Substitutions in a nanobody against a DUF211 protein

A phenylalanine sits midway along a beta strand of the target, a DUF211 domain-containing protein from the TACK group of archaea. Its backbone is available for hydrogen bonding, and its ring offers a nonpolar surface near a helix.

The target sequence is: MTMKKAKISLKFEADDKRITSTIFKSLSPDNVNIPKELSFNFKLSNNCVNLQVATENDLETLISTVREVLDNMGLCVQTIMVNNNNGKN

The starting nanobody is: QVQLQESGGGLVAAGGSLRLSCAASGNTDRILTTGWYRQAPGKERELVASIQIDGSTDYADSVKGRFTISRDNAKNTVYLAMASLKPEDTAVYYCAAARTYRPNLGPPPEEDYDYWGQGTQVTVSS

All structures and outcomes here come from a structure prediction model, and real binding may differ. Numbering is sequential along each chain, with no antibody scheme. Residues belong to the nanobody unless marked as the target's. Each candidate is made from, and compared with, the best design so far, called the reference.

At the start, CDR3 lies along the strand, where Arg99 and Tyr101 pair backbone to backbone with target Leu44 and Phe42. CDR1 and CDR2 meet the neighboring helical surface.

Arg99→Leu + Thr100→Trp is a large predicted loss. Arg99 rested against target Leu44, while Thr100 only grazed target Asn41, Phe42 and Lys43. The candidate cannot be placed reliably, perhaps because tryptophan is too bulky to fit beside the strand.

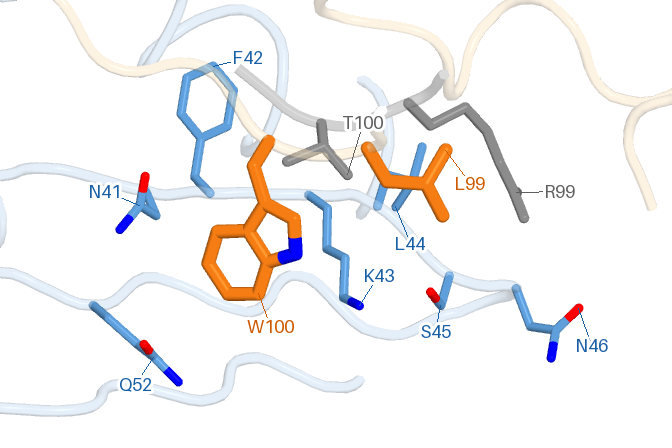
Arg99→Leu + Thr100→Trp near target Asn41 to Asn46, with old side chains gray, new ones orange and target residues blue. Throughout, dashed lines are the polar contacts of just the one model drawn; the text follows the consensus of the predictions, so the two can differ.

Arg30→Gly + Leu105→Gly ranks lower. In CDR1, Arg30 hydrogen-bonded to target Ser21 and touched target Leu44; in CDR3, Leu105 lay against target Ser39. Both side chains are removed, and the uncertain pose does not show which removal matters.

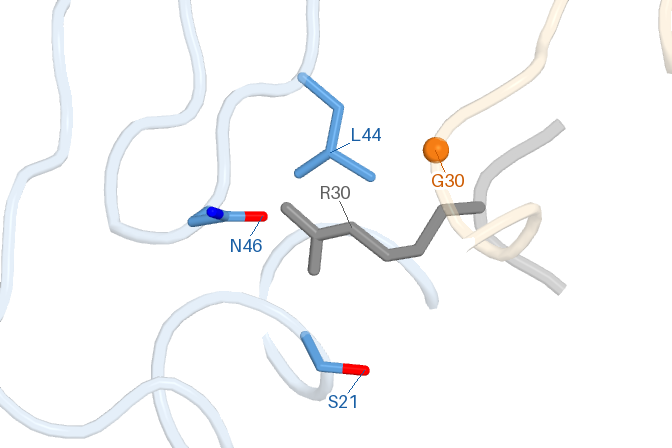
Arg30→Gly near target Ser21, Leu44 and Asn46.

With Thr100→Ile + Asn104→Asp, predicted binding is sharply reduced. Asn104 hydrogen-bonded to the backbone of target Pro35 and Leu38. Aspartate lacks the amide's hydrogen-bond donor, a plausible cost, although no dependable pose emerges and isoleucine may contribute.

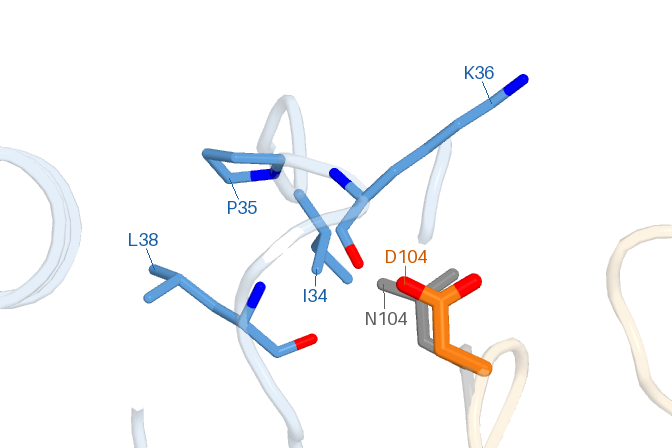
Asn104→Asp overlaid on the reference pose, near target Pro35, Lys36 and Leu38.

Asp54→Glu + Arg99→Phe + Arg102→Glu is much less likely to bind, by the model. The original residues touched target Pro29, Leu44 and Asn41, respectively. Shape and charge change together, and without a trustworthy pose the cause stays open.

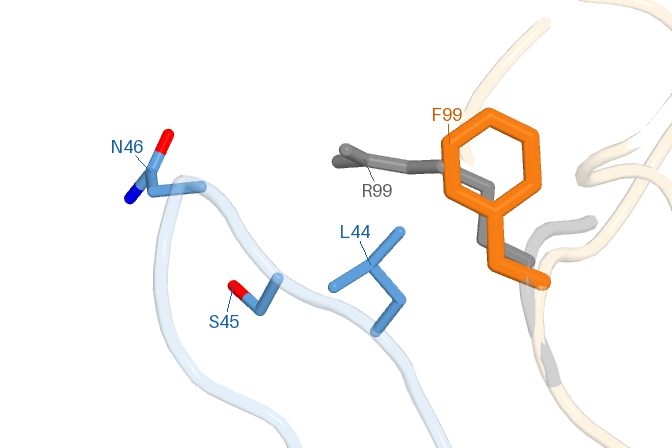
Arg99→Phe near target Leu44, Ser45 and Asn46.

Ile53→Pro + Asp112→Gln is predicted to be very harmful. Ile53 in CDR2 leaned on target Pro29, and Asp112 in CDR3 formed a salt bridge with target Lys43. The new placement is uncertain, but proline may distort CDR2, and neutral glutamine cannot preserve the charge pair.

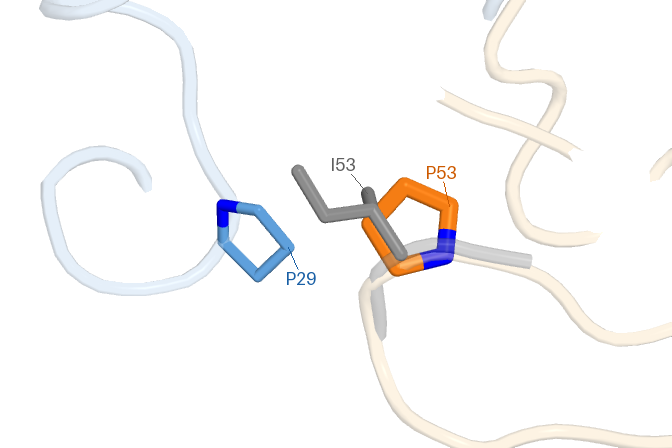
Ile53→Pro overlaid on the reference pose, beside target Pro29.

Arg30→Ile + Thr100→Ala ranks higher and becomes the reference. Ile30 gives up arginine's contacts and only brushes target Phe24 and Lys25, while Asp54 leaves target Pro29. Ala100, however, settles against target Lys43. A smaller side chain may let the strands fit more closely, though neither substitution is tested alone.

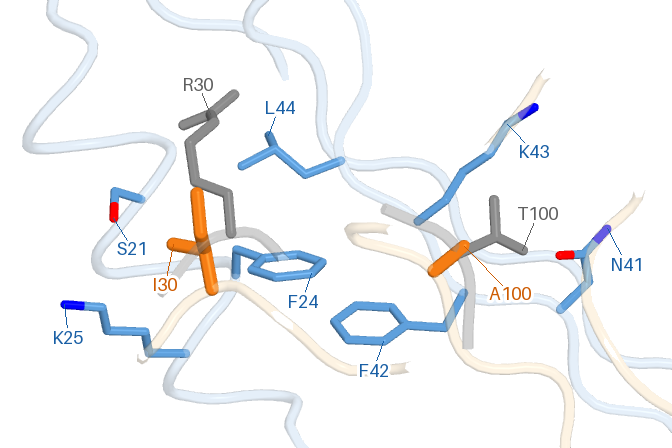
Arg30→Ile + Thr100→Ala near target Ser21, Phe24, Lys25 and Lys43.

Tyr101→Phe + Asn104→Trp is a predicted loss. Phe101 keeps the backbone pairing and the contact with target Pro29. Trp104 lies against target Lys36 but gives up the reference's hydrogen bonds to the backbone of target Lys36 and Leu38, which may be a poor trade.

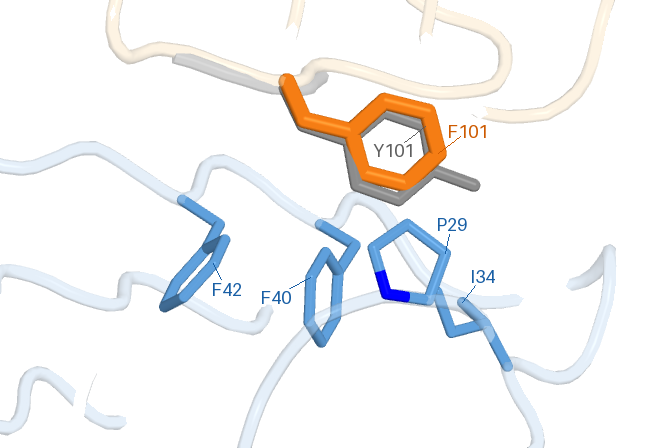
Tyr101→Phe among target Pro29, Ile34, Phe40 and Phe42.

Leu32→Met + Arg102→Tyr leaves predicted binding essentially unchanged and is not carried forward. Methionine in CDR1 covers target Phe24 and Phe42 as leucine did, and tyrosine takes arginine's place against target Asn41. The preserved contacts may explain the tolerance.

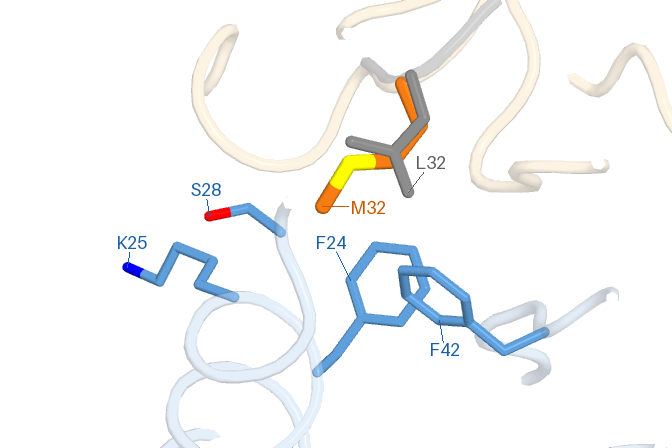
Leu32→Met near target Phe24 and Phe42.

Asn27→Lys + Ile30→Val + Ala100→Lys ranks far lower. Asn27 in CDR1 skimmed target Lys25, and Ala100 touched target Lys43. Each new lysine could therefore face a like charge, although the model finds no convincing pose to confirm repulsion.

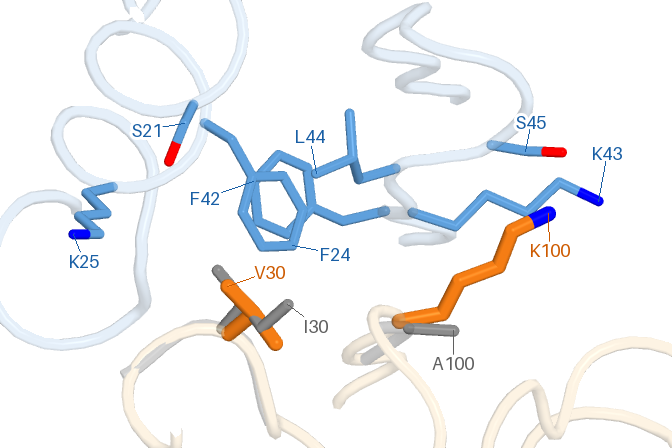
Ile30→Val + Ala100→Lys overlaid on the reference pose, near target Phe24, Lys25 and Lys43.

Tyr101→Arg + Leu105→Phe brings a large predicted loss. Tyrosine's ring lay against target Pro29 and Phe42, a nonpolar patch that probably suits a charged side chain poorly. With the placement unresolved, phenylalanine near target Ser39 may also be responsible.

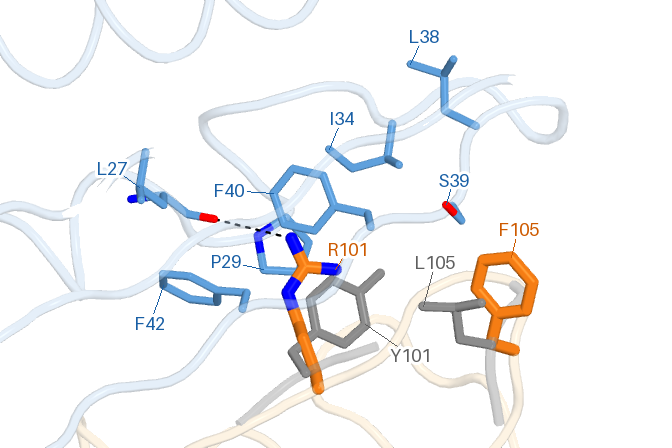
Tyr101→Arg + Leu105→Phe near target Pro29, Ser39, Phe40 and Phe42.

For Tyr101→Phe + Asp112→Ile, predicted binding is greatly reduced. No reliable complex results. Phe101 kept its backbone pairing in an earlier candidate, so suspicion falls on removing the salt bridge to target Lys43, though tyrosine's hydroxyl may also count.

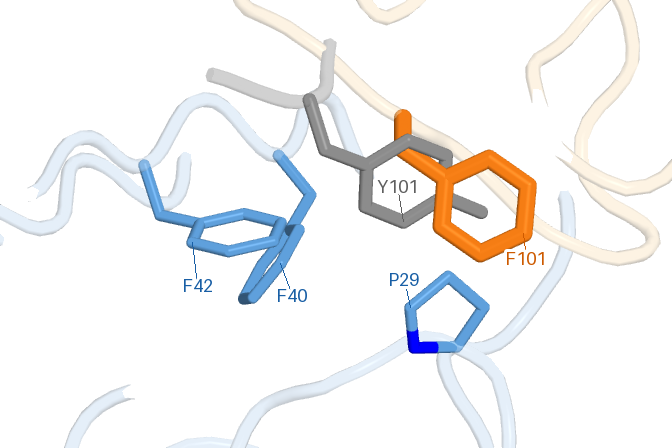
Tyr101→Phe beside target Pro29, Phe40 and Phe42.

Tyr101→Leu + Arg102→Phe is less likely to bind, by the model. Phe102 still touches target Asn41. Leu101 retains the backbone bond to target Phe42 but no longer nestles against that residue, suggesting that an aromatic ring fills this space better.

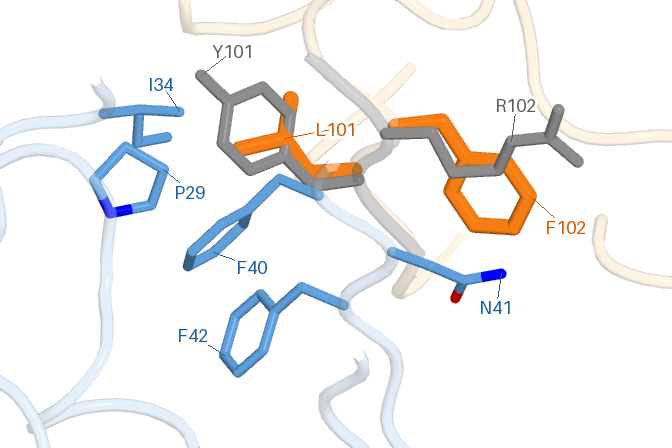
Tyr101→Leu + Arg102→Phe near target Pro29, Asn41 and Phe42.

Asp29→Ser + Leu105→Arg is predicted to be strongly harmful. Serine cannot keep the salt bridge from Asp29 in CDR1 to target Lys25, and arginine adds charge where leucine met target Ser39. Either could matter, as the new pose is unreliable.

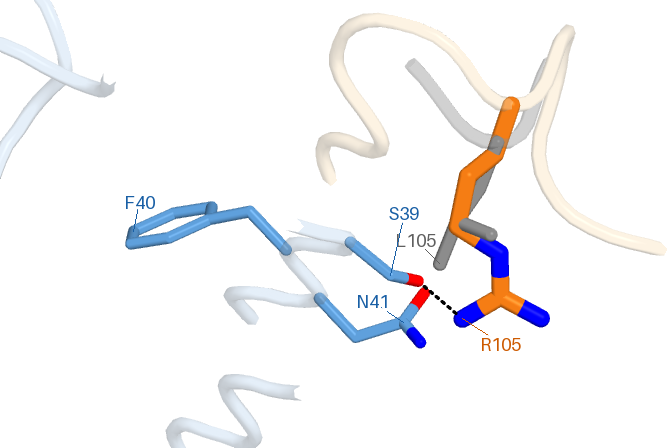
Leu105→Arg near target Ser39, Phe40 and Asn41.

Asp29→Glu + Arg102→Tyr + Leu105→Phe ranks much lower, with no well-defined pose. Tyr102 was tolerated earlier, so the likelier problems are glutamate's extra length near target Lys25 or the rigid ring near target Ser39.

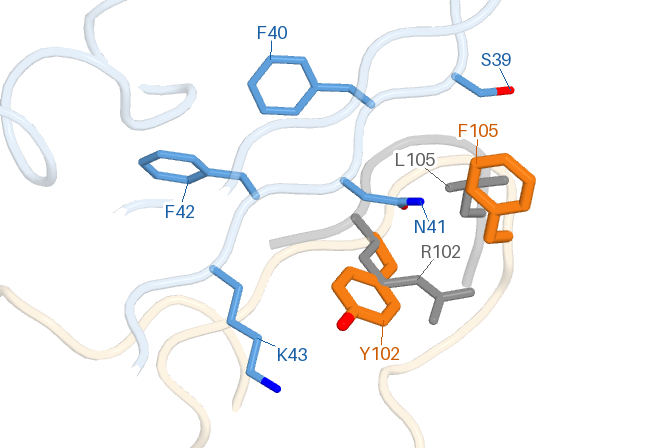
Arg102→Tyr + Leu105→Phe along target Ser39 to Lys43.

Asn104→Thr + Leu105→Phe + Asp114→Gly gives a large predicted loss. Threonine may not reach the target backbone as asparagine did, whereas Asp114 in CDR3 hardly met target Leu44. The geometry is uncertain, and although every Phe105 candidate so far fares badly, each carries other substitutions.

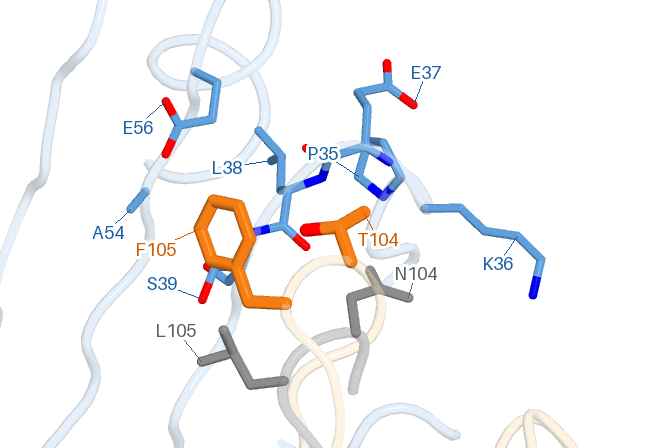
Asn104→Thr + Leu105→Phe near target Pro35 to Ser39.

Arg99→Leu + Ala100→Val is predicted to be harmless but no better, so the reference stays. Leu99 loses a contact with target Phe24 yet keeps the backbone bond and packing with target Leu44, and Val100 still meets target Lys43. This points toward tryptophan as the first candidate's problem, although the backgrounds differ.

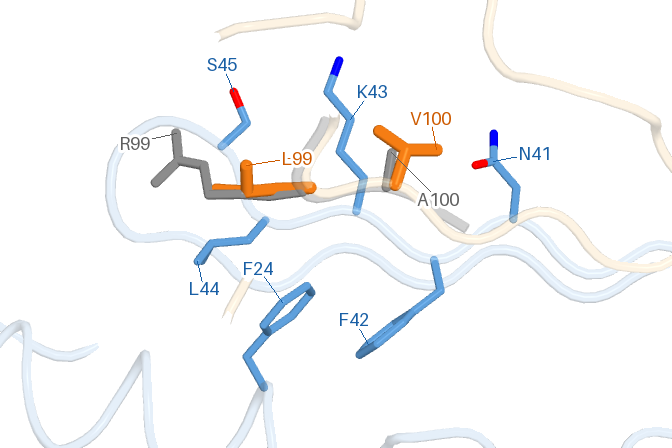
Arg99→Leu + Ala100→Val near target Phe24, Lys43 and Leu44.

Arg99→Ile + Arg102→Leu is far less likely to bind, by the model. Arg99 touched target Phe24 and Leu44, and Arg102 touched target Asn41. Isoleucine branches closer to the backbone than the leucine tolerated at position 99 and may fit poorly, but there is no credible pose to separate the two substitutions.

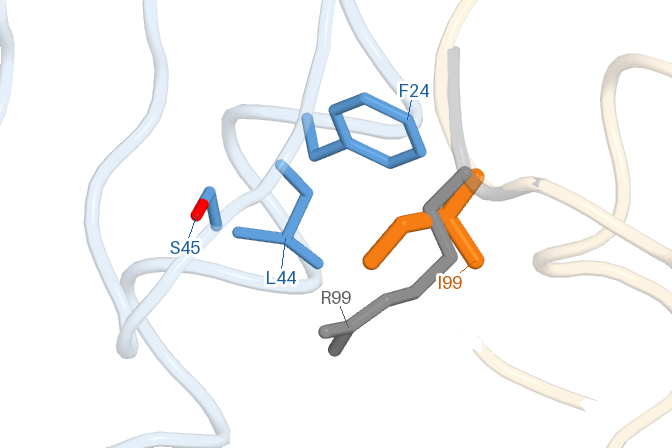
Arg99→Ile overlaid on the reference pose, near target Phe24, Leu44 and Ser45.

Ile30→Arg + Pro103→Ile is a large predicted gain and becomes the reference. Proline touched target Ile34 and Phe40 but has no backbone NH to donate. Ile103 keeps those contacts, reaches target Lys36 and adds a backbone hydrogen bond with target Phe40, extending the strand pairing. That is a plausible cause, but the restored Arg30 also rests on target Phe24, and Asp54 gains a salt bridge to target Lys36.

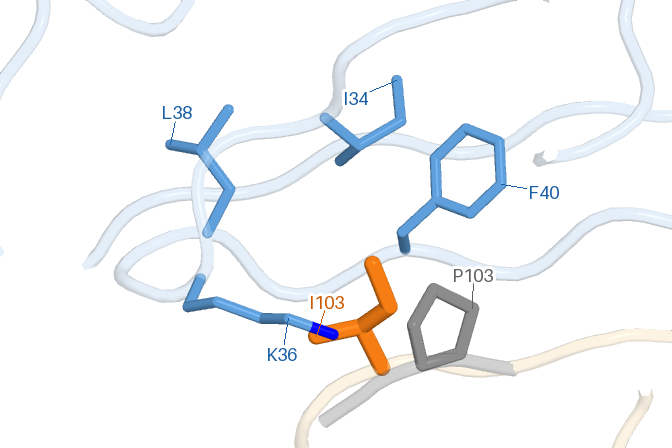
Pro103→Ile among target Ile34, Lys36, Leu38 and Phe40.

With Asp54→Asn + Arg102→Ser + Leu105→Gly, predicted binding is improved, and all three are kept. Asn54 exchanges the salt bridge for contact with target Pro29, Ser102 hydrogen-bonds to target Asn41 where arginine only touched it, and Gly105 scarcely reaches target Ser39. Tyr101 gains a hydrogen bond to the backbone of target Leu27, while Asn104 loses one to target Lys36. The new polar contacts may outweigh the losses, but no single substitution can be credited.

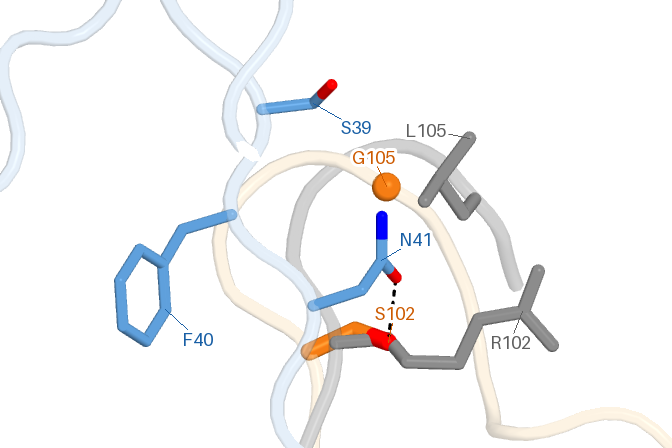
Arg102→Ser + Leu105→Gly along target Ser39, Phe40 and Asn41.

This last candidate is the best overall, ranking far above the start with a confidently predicted interface. It carries Asp54→Asn + Thr100→Ala + Arg102→Ser + Pro103→Ile + Leu105→Gly.

Its sequence is: QVQLQESGGGLVAAGGSLRLSCAASGNTDRILTTGWYRQAPGKERELVASIQINGSTDYADSVKGRFTISRDNAKNTVYLAMASLKPEDTAVYYCAAARAYSINGGPPPEEDYDYWGQGTQVTVSS

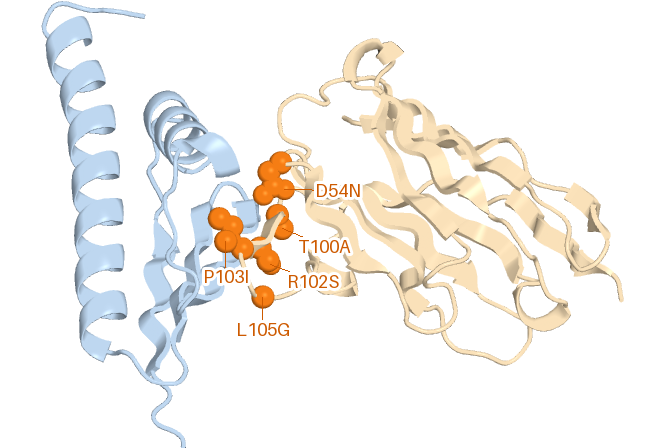
The final complex, with the target pale blue, the nanobody pale orange and side chains that differ from the start as orange spheres.

The predictions favor a CDR3 that pairs with the target strand, using the backbones of positions 99, 101 and 103 to meet target Leu44, Phe42 and Phe40. Along it they favor arginine or leucine at 99, a small residue at 100, tyrosine at 101, a small hydrogen-bonding residue at 102, a nonpolar residue with a backbone NH at 103, and asparagine at 104. Position 105 can do without a side chain in this setting. Around the strand, they favor Arg30 and a nonpolar residue at 32 against target Phe24, Ile53 against target Pro29, and an acid at 112 opposite target Lys43.

Because the substitutions came in groups, the warnings are tentative. The predictions disfavor bulk or positive charge at 100, proline at 53 or 103, phenylalanine or arginine at 105, and replacing Asp29, Tyr101, Asn104 or Asp112.